The target is 8-oxo-dGTP diphosphatase from Actinomycetes.

Target sequence: MTDVLPAGQGGPLIVAAALVREGAFFAARRTYPPTLAGLWEFPGGKCEPGEDAHTALRRECREELGVEIAVHDEVRPGPDAGPGAASGAGSAERADGPQGAAGDWAGWTLANGLRMRVFRASLLTGEPRLTDAHDDGAWLPLDPAALEVPWIPADVPIVERLLALWARQTARGPGR

Starting minibinder sequence: MSKAERLIKELKEHEEIARKAKAGEIDKEEAKEEVKKFLEDFTKKHIKNASLAVLRAWNELHDLYVAIFEPGNSDYY

A model of the two together, with the target as the first chain:
């Protein structure tokens, strides 16, 4: 019997979507637990046993938002990311082989010891509708104003990274 | 002292409670309950209008609380 707590250390991988549309991304305000009620997050949830990250993310978006999504690039720390994100970021940025080696990164480090992977995504069908887990939702601009809502702590550096990636893409023009 | 400065001071005081509990200097279950209740009350009363400085201090306490008292608990992310 293997009860090892290796990568992910003590539980499931968490996945979340940076759902982008027309210069904005979707965020939702939590109702639970009481310590986090009223804070904003990327929508997502736990991978089930044996479920890959993309499958989990599509399932979570159907369950939580009622939408079908296309999954795109992962949002990972930049080269000079801070300590809270750094344990995996340096390794992922230093891939020595084919793109498959980049899959060694286990996700953003969470204070509870779990890992979270965030993917850019786009809507295929539907409009986000909230469940009881969230009491508000908004399309926030892909600019620093998005940081004016109170984010769950783990999401703050991820929002900052998403904004940086967007700014770089916009400065270079479409298709770069 | 400004409201933001008072709030940050209270947040830092509860960080010390959490650290003492981790070090075995005070009862861990009593400290968990005290810090949890403080965080819940703080979120209810202050988070919607908090300045960035207050939010950063809150984030530090919240992450310390989760690391010490809620390891592996996915409800907190």
């Amino acid at each position: 019997m293997t009860d090892v707590l290796p990568a992910g250390q003590g539980g499931p991988l968490i996945v979340a979507a940076a759902l982008v549309r027309e210069g904005a991304f979707f965020a939702a305000r939590r109702t639970y637990p009481p310590t986090l009620a009223g804070l904003w997050e990327f929508p997502g949830g736990k991978c089930e046993p044996g479920e890959d990250a993309h499958t989990a993310l599509r399932r979570e978006c159907r369950e939580e938002l009622g939408v079908e999504i296309a999954v795109h690039d992962e949002v990972r720390p930049g080269p000079d990311a801070g300590p809270g994100a750094a344990s995996g970021a340096g390794s992922a940025e230093r891939a020595d082989g084919p793109q498959g080696a980049a899959g060694d990164w286990a996700g953003w480090t969470l204070a509870n010891g779990l890992r979270m992977r965030v993917f850019r995504a786009s809507l295929l069908t539907g409009e986000p509708r909230l469940t009881d887990a969230h009491d508000d939702g908004a399309w926030l601009p892909l600019d620093p104003a998005a940081l004016e809502v109170p984010w769950i702590p783990a999401d703050v550096p991820i929002v900052e990274r998403l904004l940086a990636l967007w700014a770089r893409q916009t400065a270079r023009g479409p298709g770069r | 002292m400004s409201k933001a400065e008072r709030l940050i001071k209270e947040l830092k005081e509860h960080e010390e409670i959490a650290r003492k509990a981790k070090a075995g200097e005070i009862d861990k279950e009593e400290a968990k309950e005290e810090v949890k209740k403080f965080l819940e009350d703080f979120t209810k009363k202050h988070i919607k209008n908090a300045s960035l400085a207050v939010l950063r201090a809150w984030n530090e306490l919240h992450d310390l609380y989760v690391a010490i008292f809620e390891p592996g608990n996915s409800d907190y992310y």

All structures and effects here were computed, by predicting complexes and comparing their interfaces, and none was measured.

The first mutant carried Tyr76Lys, in the binder's C-terminal loop, and the predicted effect was strongly negative. The tyrosine had rested against Pro33 and Thr35 in a target loop, whereas the lysine mutant could not be placed on the target with confidence. A flexible, charged side chain was probably a poor substitute for a ring on this fairly nonpolar surface.

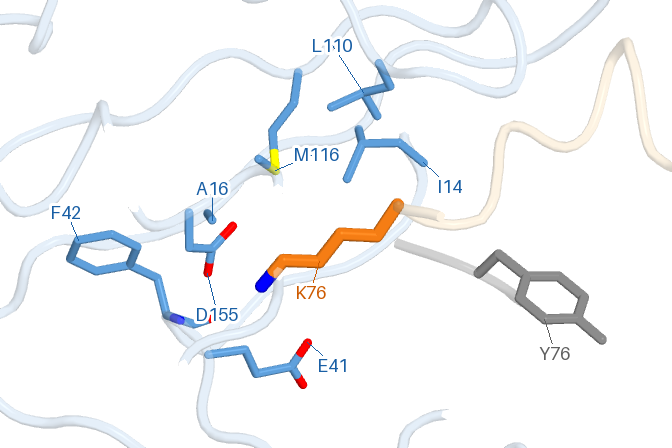
Tyr76Lys laid onto the earlier design's pose near target Ile14, Glu41 and Asp155, with the old side chain gray, the new one orange and target residues blue. Only one of the repeated predictions is pictured each time, with dashes for its possible hydrogen bonds; only those that persist from model to model count as bonds in the text.

With Asp75Trp, one position earlier in the same loop, computed binding went down sharply. Like the aspartate, the tryptophan hydrogen-bonded through its backbone to target Arg30 and lay against Tyr32. It also reached target Pro33, and binder Tyr77 picked up target Ile14. These contacts did not explain the drop, but they showed that touching more of the target need not improve a design.

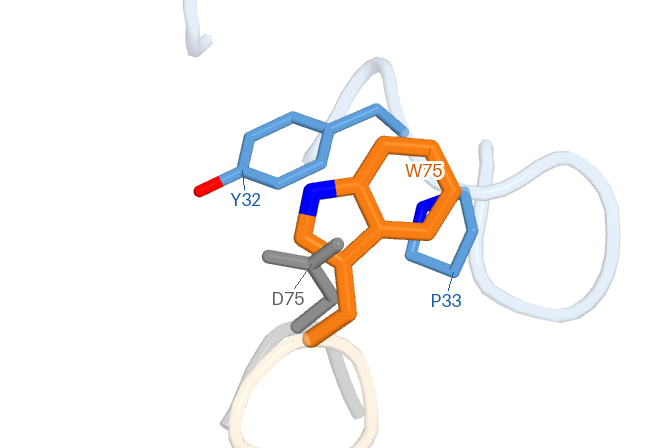
Asp75Trp beside target Tyr32 and Pro33.

Ala67Thr + Ser74Thr, in the third helix and the C-terminal loop, was expected to hurt. Thr74 kept the serine's contact with target Lys46 and added a hydrogen bond to it, while position 67 went from grazing target Ala111 to grazing Asn112. Nearby, binder Val66 lost its packing against both of those residues. That loss may have outweighed the new bond, though neither mutation was tested alone.

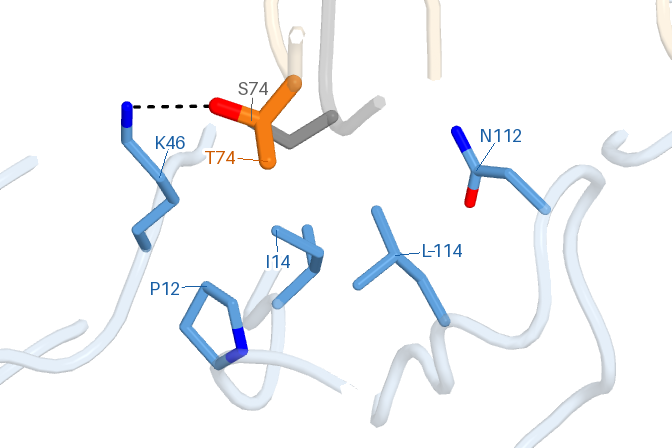
Ser74Thr with target Lys46, Asn112 and Leu114 among its neighbors.

For Leu39Phe + Tyr77Phe, the predicted effect was negative. Binder position 39, in the second helix, touched target Thr35 with either side chain. At the C-terminus, Phe77 retained the backbone hydrogen bond to target Arg30 and the contacts with Leu110, Asn112 and Ala154, but no longer met Ile152. Binder His62 also parted from target Leu36. The packing had thinned, and either mutation could have been responsible.

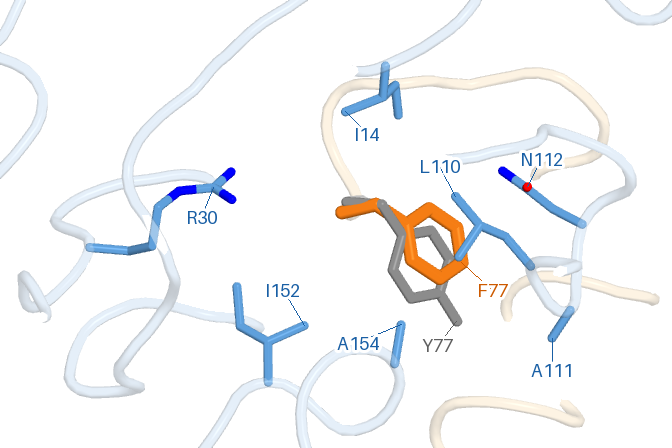
Tyr77Phe among target Arg30, Leu110, Asn112, Ile152 and Ala154.

Computed binding went down with Leu55Ile, in the third helix. Leucine had leaned on target Pro150, and isoleucine met Val156 instead. The two side chains have the same size and similar hydrophobicity, but isoleucine branches closer to the backbone. The result suggested that shape mattered here, and that Pro150 was the more useful partner.

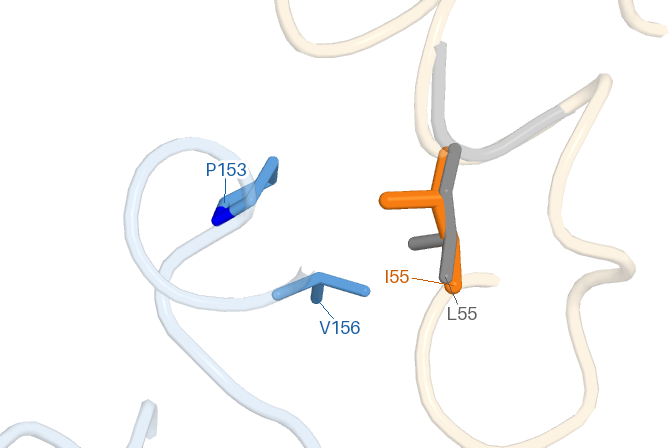
Leu55Ile near target Pro153 and Val156, with the old binder laid onto the new pose.

Glu40His, in the second helix, had a negative predicted effect. Glutamate had spanned target Pro34 and Thr35, but histidine touched only Pro34. Binder Thr43 also stopped packing against target Thr35, and binder Ile47 left target Leu39. New contacts between binder Tyr77 and target Asp155, including a hydrogen bond, did not compensate. The ring seemed to have unsettled the helix's fit against the target loop.

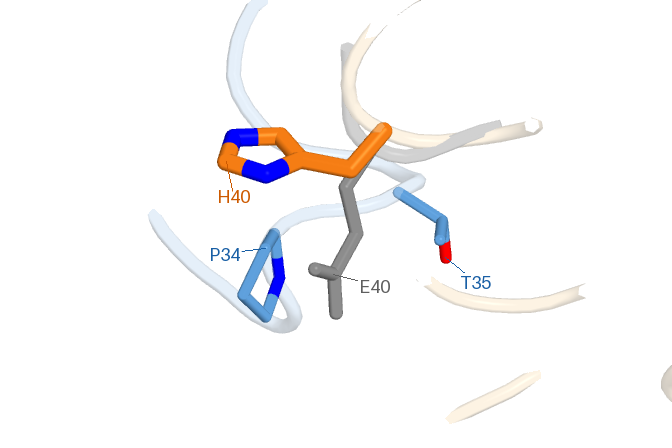
Glu40His next to target Pro34 and Thr35.

Leu39Gln + Asn73Tyr, in the second helix and the C-terminal loop, was expected to hurt badly. Binder Leu39 had covered target Thr35, and the backbone of Asn73 had hydrogen-bonded to target Asn112. The mutant gave no reliable bound arrangement, so its contacts could not be read. Added polarity in the helix and added bulk in the loop were both plausible causes.

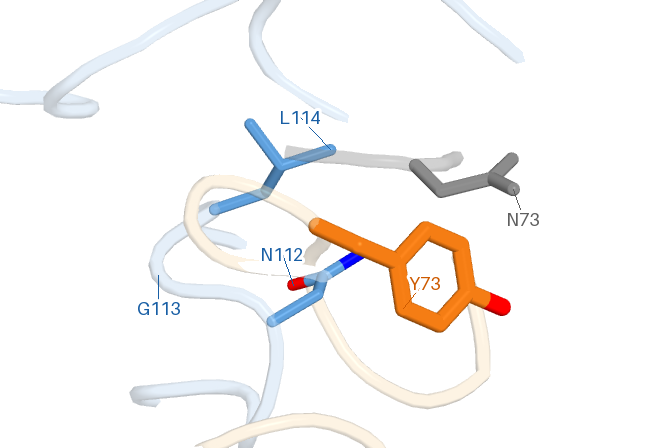
Asn73Tyr laid onto the earlier design's pose, near target Asn112, Gly113 and Leu114.

The mutation Glu40Tyr lowered computed binding. As histidine had done, tyrosine kept the glutamate's contact with target Pro34 and gave up Thr35, this time without changes elsewhere. Two different rings had now produced the same local loss, which suggested that a rigid aromatic group could not lie along both target residues.

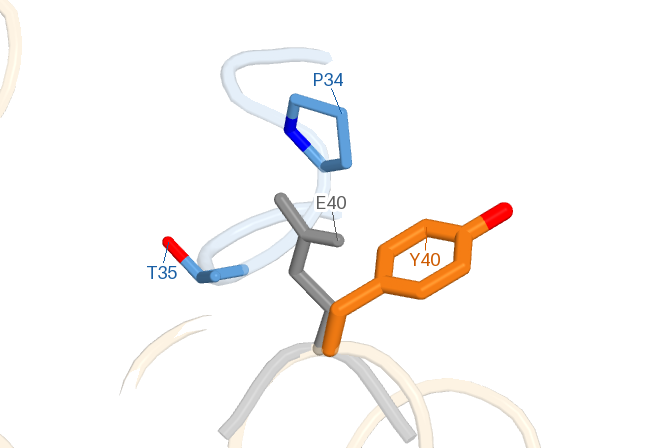
Glu40Tyr and the target loop residues Pro34 and Thr35.

The mutation Leu55Arg raised computed binding. Arginine preserved the leucine's contact with target Pro150 and added hydrogen bonds to the backbone of Glu148 and Val149. Its long hydrocarbon stem can pack much as leucine does, while its guanidinium tip can donate to exposed carbonyls in a loop. That combination probably explained why it fared differently from isoleucine. This mutant became the best design so far, and Arg55 was carried forward.

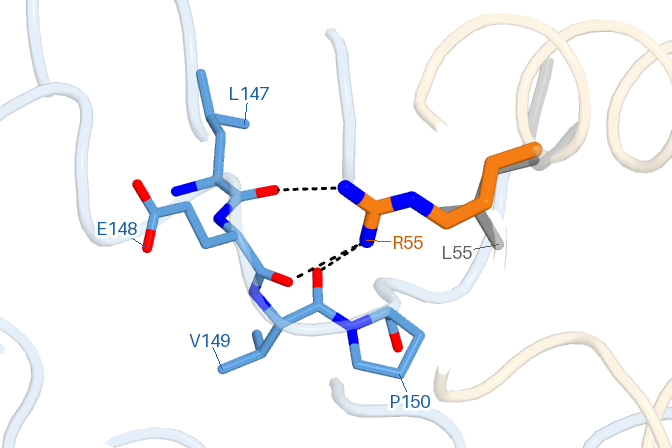
Leu55Arg alongside target Leu147, Glu148, Val149 and Pro150.

On that background, His62Met in the third helix had a large negative predicted effect. Methionine kept the histidine's contacts with target Leu36 and Pro153 and extended to Thr35. Binder Leu39 and Thr43, however, both lost hold of Thr35, including the hydrogen bond from Thr43 to its backbone. Despite gains elsewhere, such as a bond from binder Tyr76 to Thr35, methionine may have displaced the second helix from this residue.

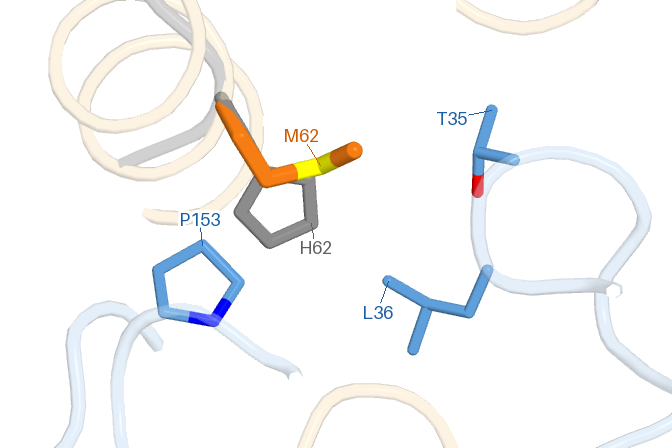
His62Met with target Thr35, Leu36 and Pro153.

Ile47Val + Tyr76Leu, both in binder loops, was expected to hurt. Val47 still touched target Leu39 and added Pro150. Leu76 stayed on target Pro33, added Leu36 and made a backbone hydrogen bond to Asn112, while binder Tyr77 bonded to target Glu41. These gains left the decline unexplained. Both side chains had shrunk and might have buried less surface, but their effects could not be separated.

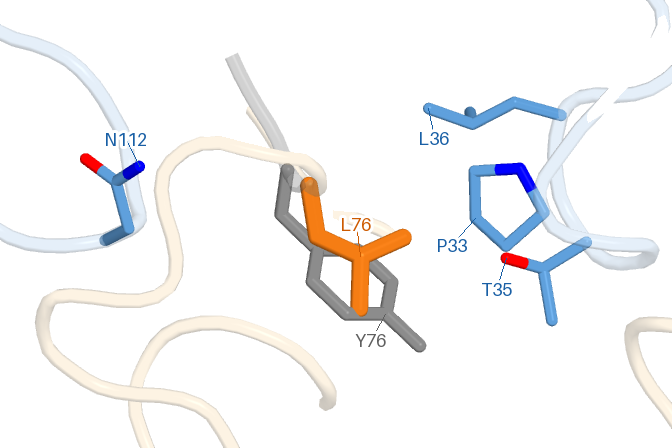
Tyr76Leu among target Pro33, Thr35, Leu36 and Asn112.

With Glu40Arg + Pro71Ile, computed binding fell steeply. Arginine lay against target Pro34 and Thr35, as glutamate had. In the C-terminal loop, Ile71 made fuller contact with target Asn112 than proline had. Binder Tyr77 gained target Ile152, and binder Thr43 lost its packing against Thr35. Such modest shifts hardly accounted for the fall, which might have come from the charge reversal or from losing the proline's rigidity.

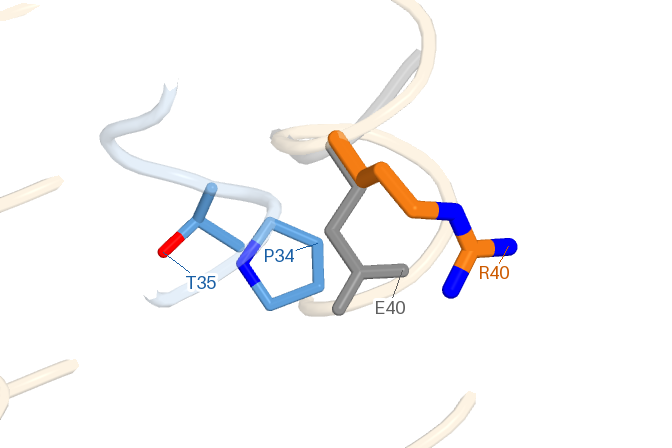
Glu40Arg beside target Pro34 and Thr35.

Tyr76Met left computed binding about where it was. Methionine maintained the contact with target Pro33, reached Thr35 and hydrogen-bonded through its backbone to Asn112. An aromatic ring therefore appeared dispensable. Taken with the earlier lysine result, this suggested that a long side chain was acceptable if it was largely nonpolar. The best design so far kept its tyrosine.

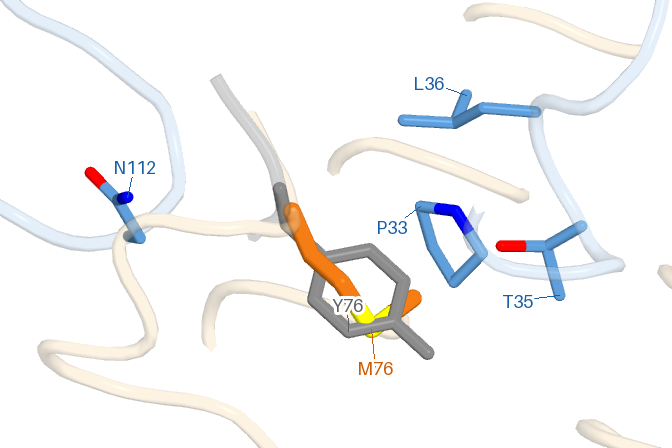
Tyr76Met with target Pro33, Thr35, Leu36 and Asn112.

The predicted effect of Asn73Asp, in the same loop, was essentially neutral. Both residues hydrogen-bonded to target Asn112 through their backbone, which probably explained why a side chain of similar shape but different charge was tolerated. Binder Tyr77 gained contacts with target Glu41 and Ile152 without evident benefit, and the mutation was not retained.

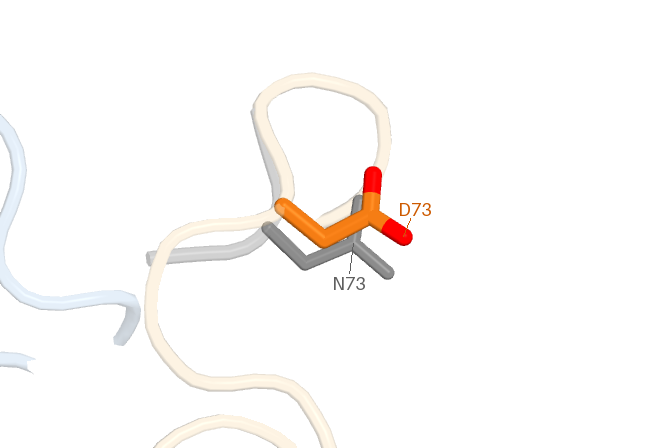
Asn73Asp, with no target residue close enough to be drawn.

Tyr77Phe, now on its own, was expected to hurt. In the best design so far, the tyrosine rested on target Leu110, whereas phenylalanine met Ile14 instead. The residues differ only by a hydroxyl, so that group may have helped to position the ring, although it had shown no steady hydrogen bond in this design. The result agreed with the earlier double mutant containing Phe77.

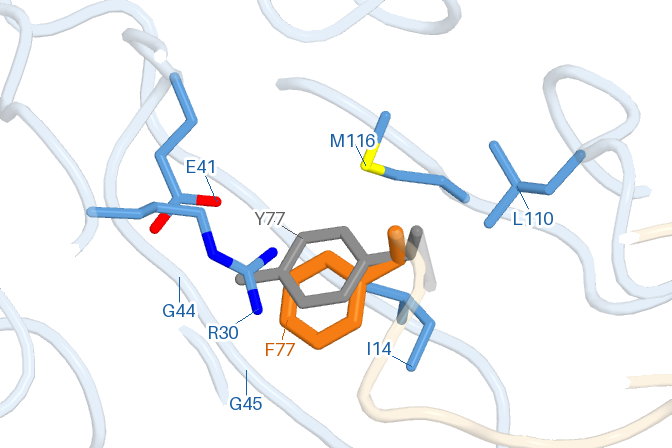
Tyr77Phe near target Ile14, Arg30, Glu41 and Leu110.

For Lys48Gln + Trp58Phe, the predicted effect was strongly positive. Lys48, in the loop after the second helix, had no steady partner, and in the starting design it had sat near the like charge of target Arg29. Neutral glutamine hydrogen-bonded to the backbone of target Gly38. In the third helix, Trp58 had pressed against target Leu39 and Pro153, while the smaller phenylalanine only brushed target Thr35 and Leu39.

Around them, binder His62 gained packing and a hydrogen bond with target Thr35, binder Thr43 moved its hydrogen bond from the backbone of Thr35 to that of Pro34, and binder Ser74 left target Lys46. Less charge, less bulk or both may have let the target loop settle more closely. Both mutations were carried forward in the new best design so far.

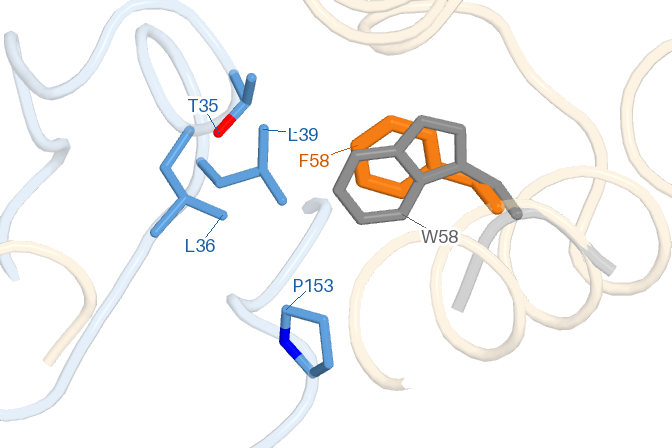
Trp58Phe among target Thr35, Leu36, Leu39 and Pro153.

Gln48Arg + His62Tyr brought computed binding down. Arginine lost the glutamine's bond to target Gly38 and placed a positive charge close to target Arg29. Tyrosine still touched target Leu36 and Pro153 but gave up the histidine's packing and hydrogen bond with Thr35. Either mutation could have caused the decline, which firmer contact between binder Phe58 and target Leu39 did not prevent.

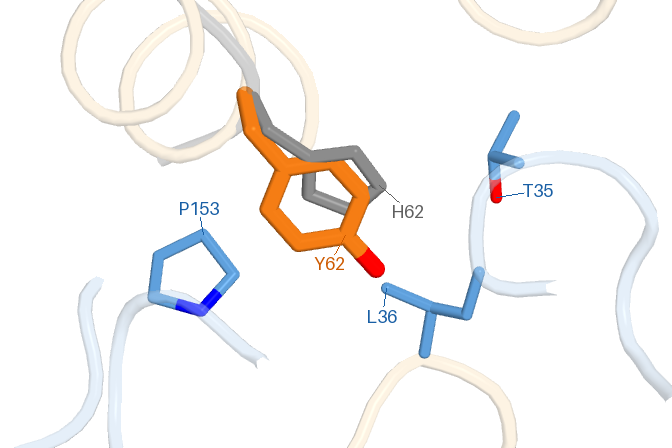
His62Tyr next to target Thr35, Leu36 and Pro153.

Glu40Ala was expected to make little difference, and it was not kept. Alanine touched both target Pro34 and Thr35, just as glutamate did. The useful part of this residue thus seemed to lie near the backbone, with the carboxylate adding little. By inference, histidine and tyrosine had suffered from their shape more than from the loss of negative charge.

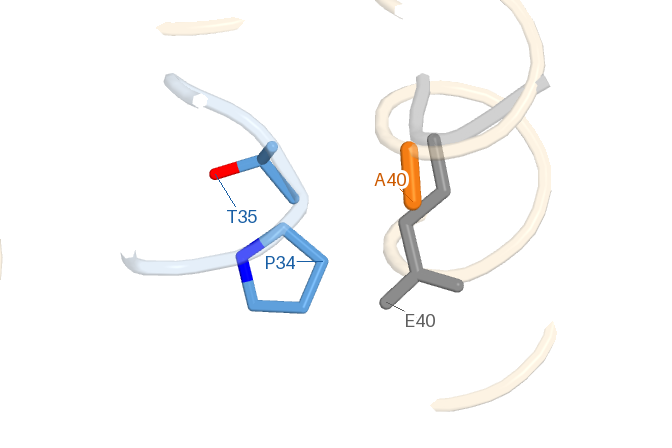
Glu40Ala with target Pro34 and Thr35.

The best design overall was Lys48Gln + Leu55Arg + Trp58Phe, whose computed binding was far above that of the start and whose interface was predicted with confidence.

Final sequence: MSKAERLIKELKEHEEIARKAKAGEIDKEEAKEEVKKFLEDFTKKHIQNASLAVRRAFNELHDLYVAIFEPGNSDYY

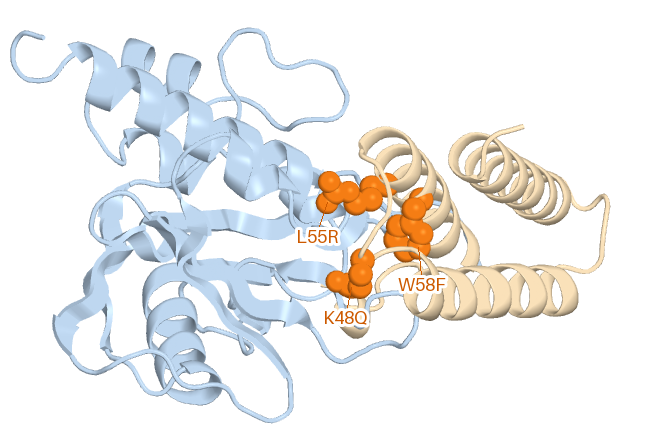
The whole final complex, with the target pale blue, the binder pale orange and the side chains that differ from the start as orange spheres.

The predictions favored a binder that fitted closely around the target loop from Pro33 to Leu39, especially Thr35. Binder Leu39, Glu40, Thr43 and His62 all met that threonine, with histidine supplying both packing and a hydrogen bond. Glutamate or alanine served at position 40. Hydrogen bonds to the target's backbone accompanied both improvements: Arg55 reached Glu148 and Val149 while covering Pro150, and neutral Gln48 reached Gly38, although its benefit was seen only together with the smaller Phe58.

In the binder's C-terminal loop, the favored design used its own backbone to bond to target Arg30 and Asn112. Position 76 suited a large, mostly nonpolar side chain, tyrosine or methionine, against target Pro33, and position 77 suited tyrosine against target Leu110 and its neighbors.

The predictions argued against rings at binder position 40, isoleucine at 55, methionine at 62, tryptophan at 75, lysine at 76 and phenylalanine at 77. On the weaker evidence of paired mutations, they also disfavored a positive charge at position 48, near target Arg29.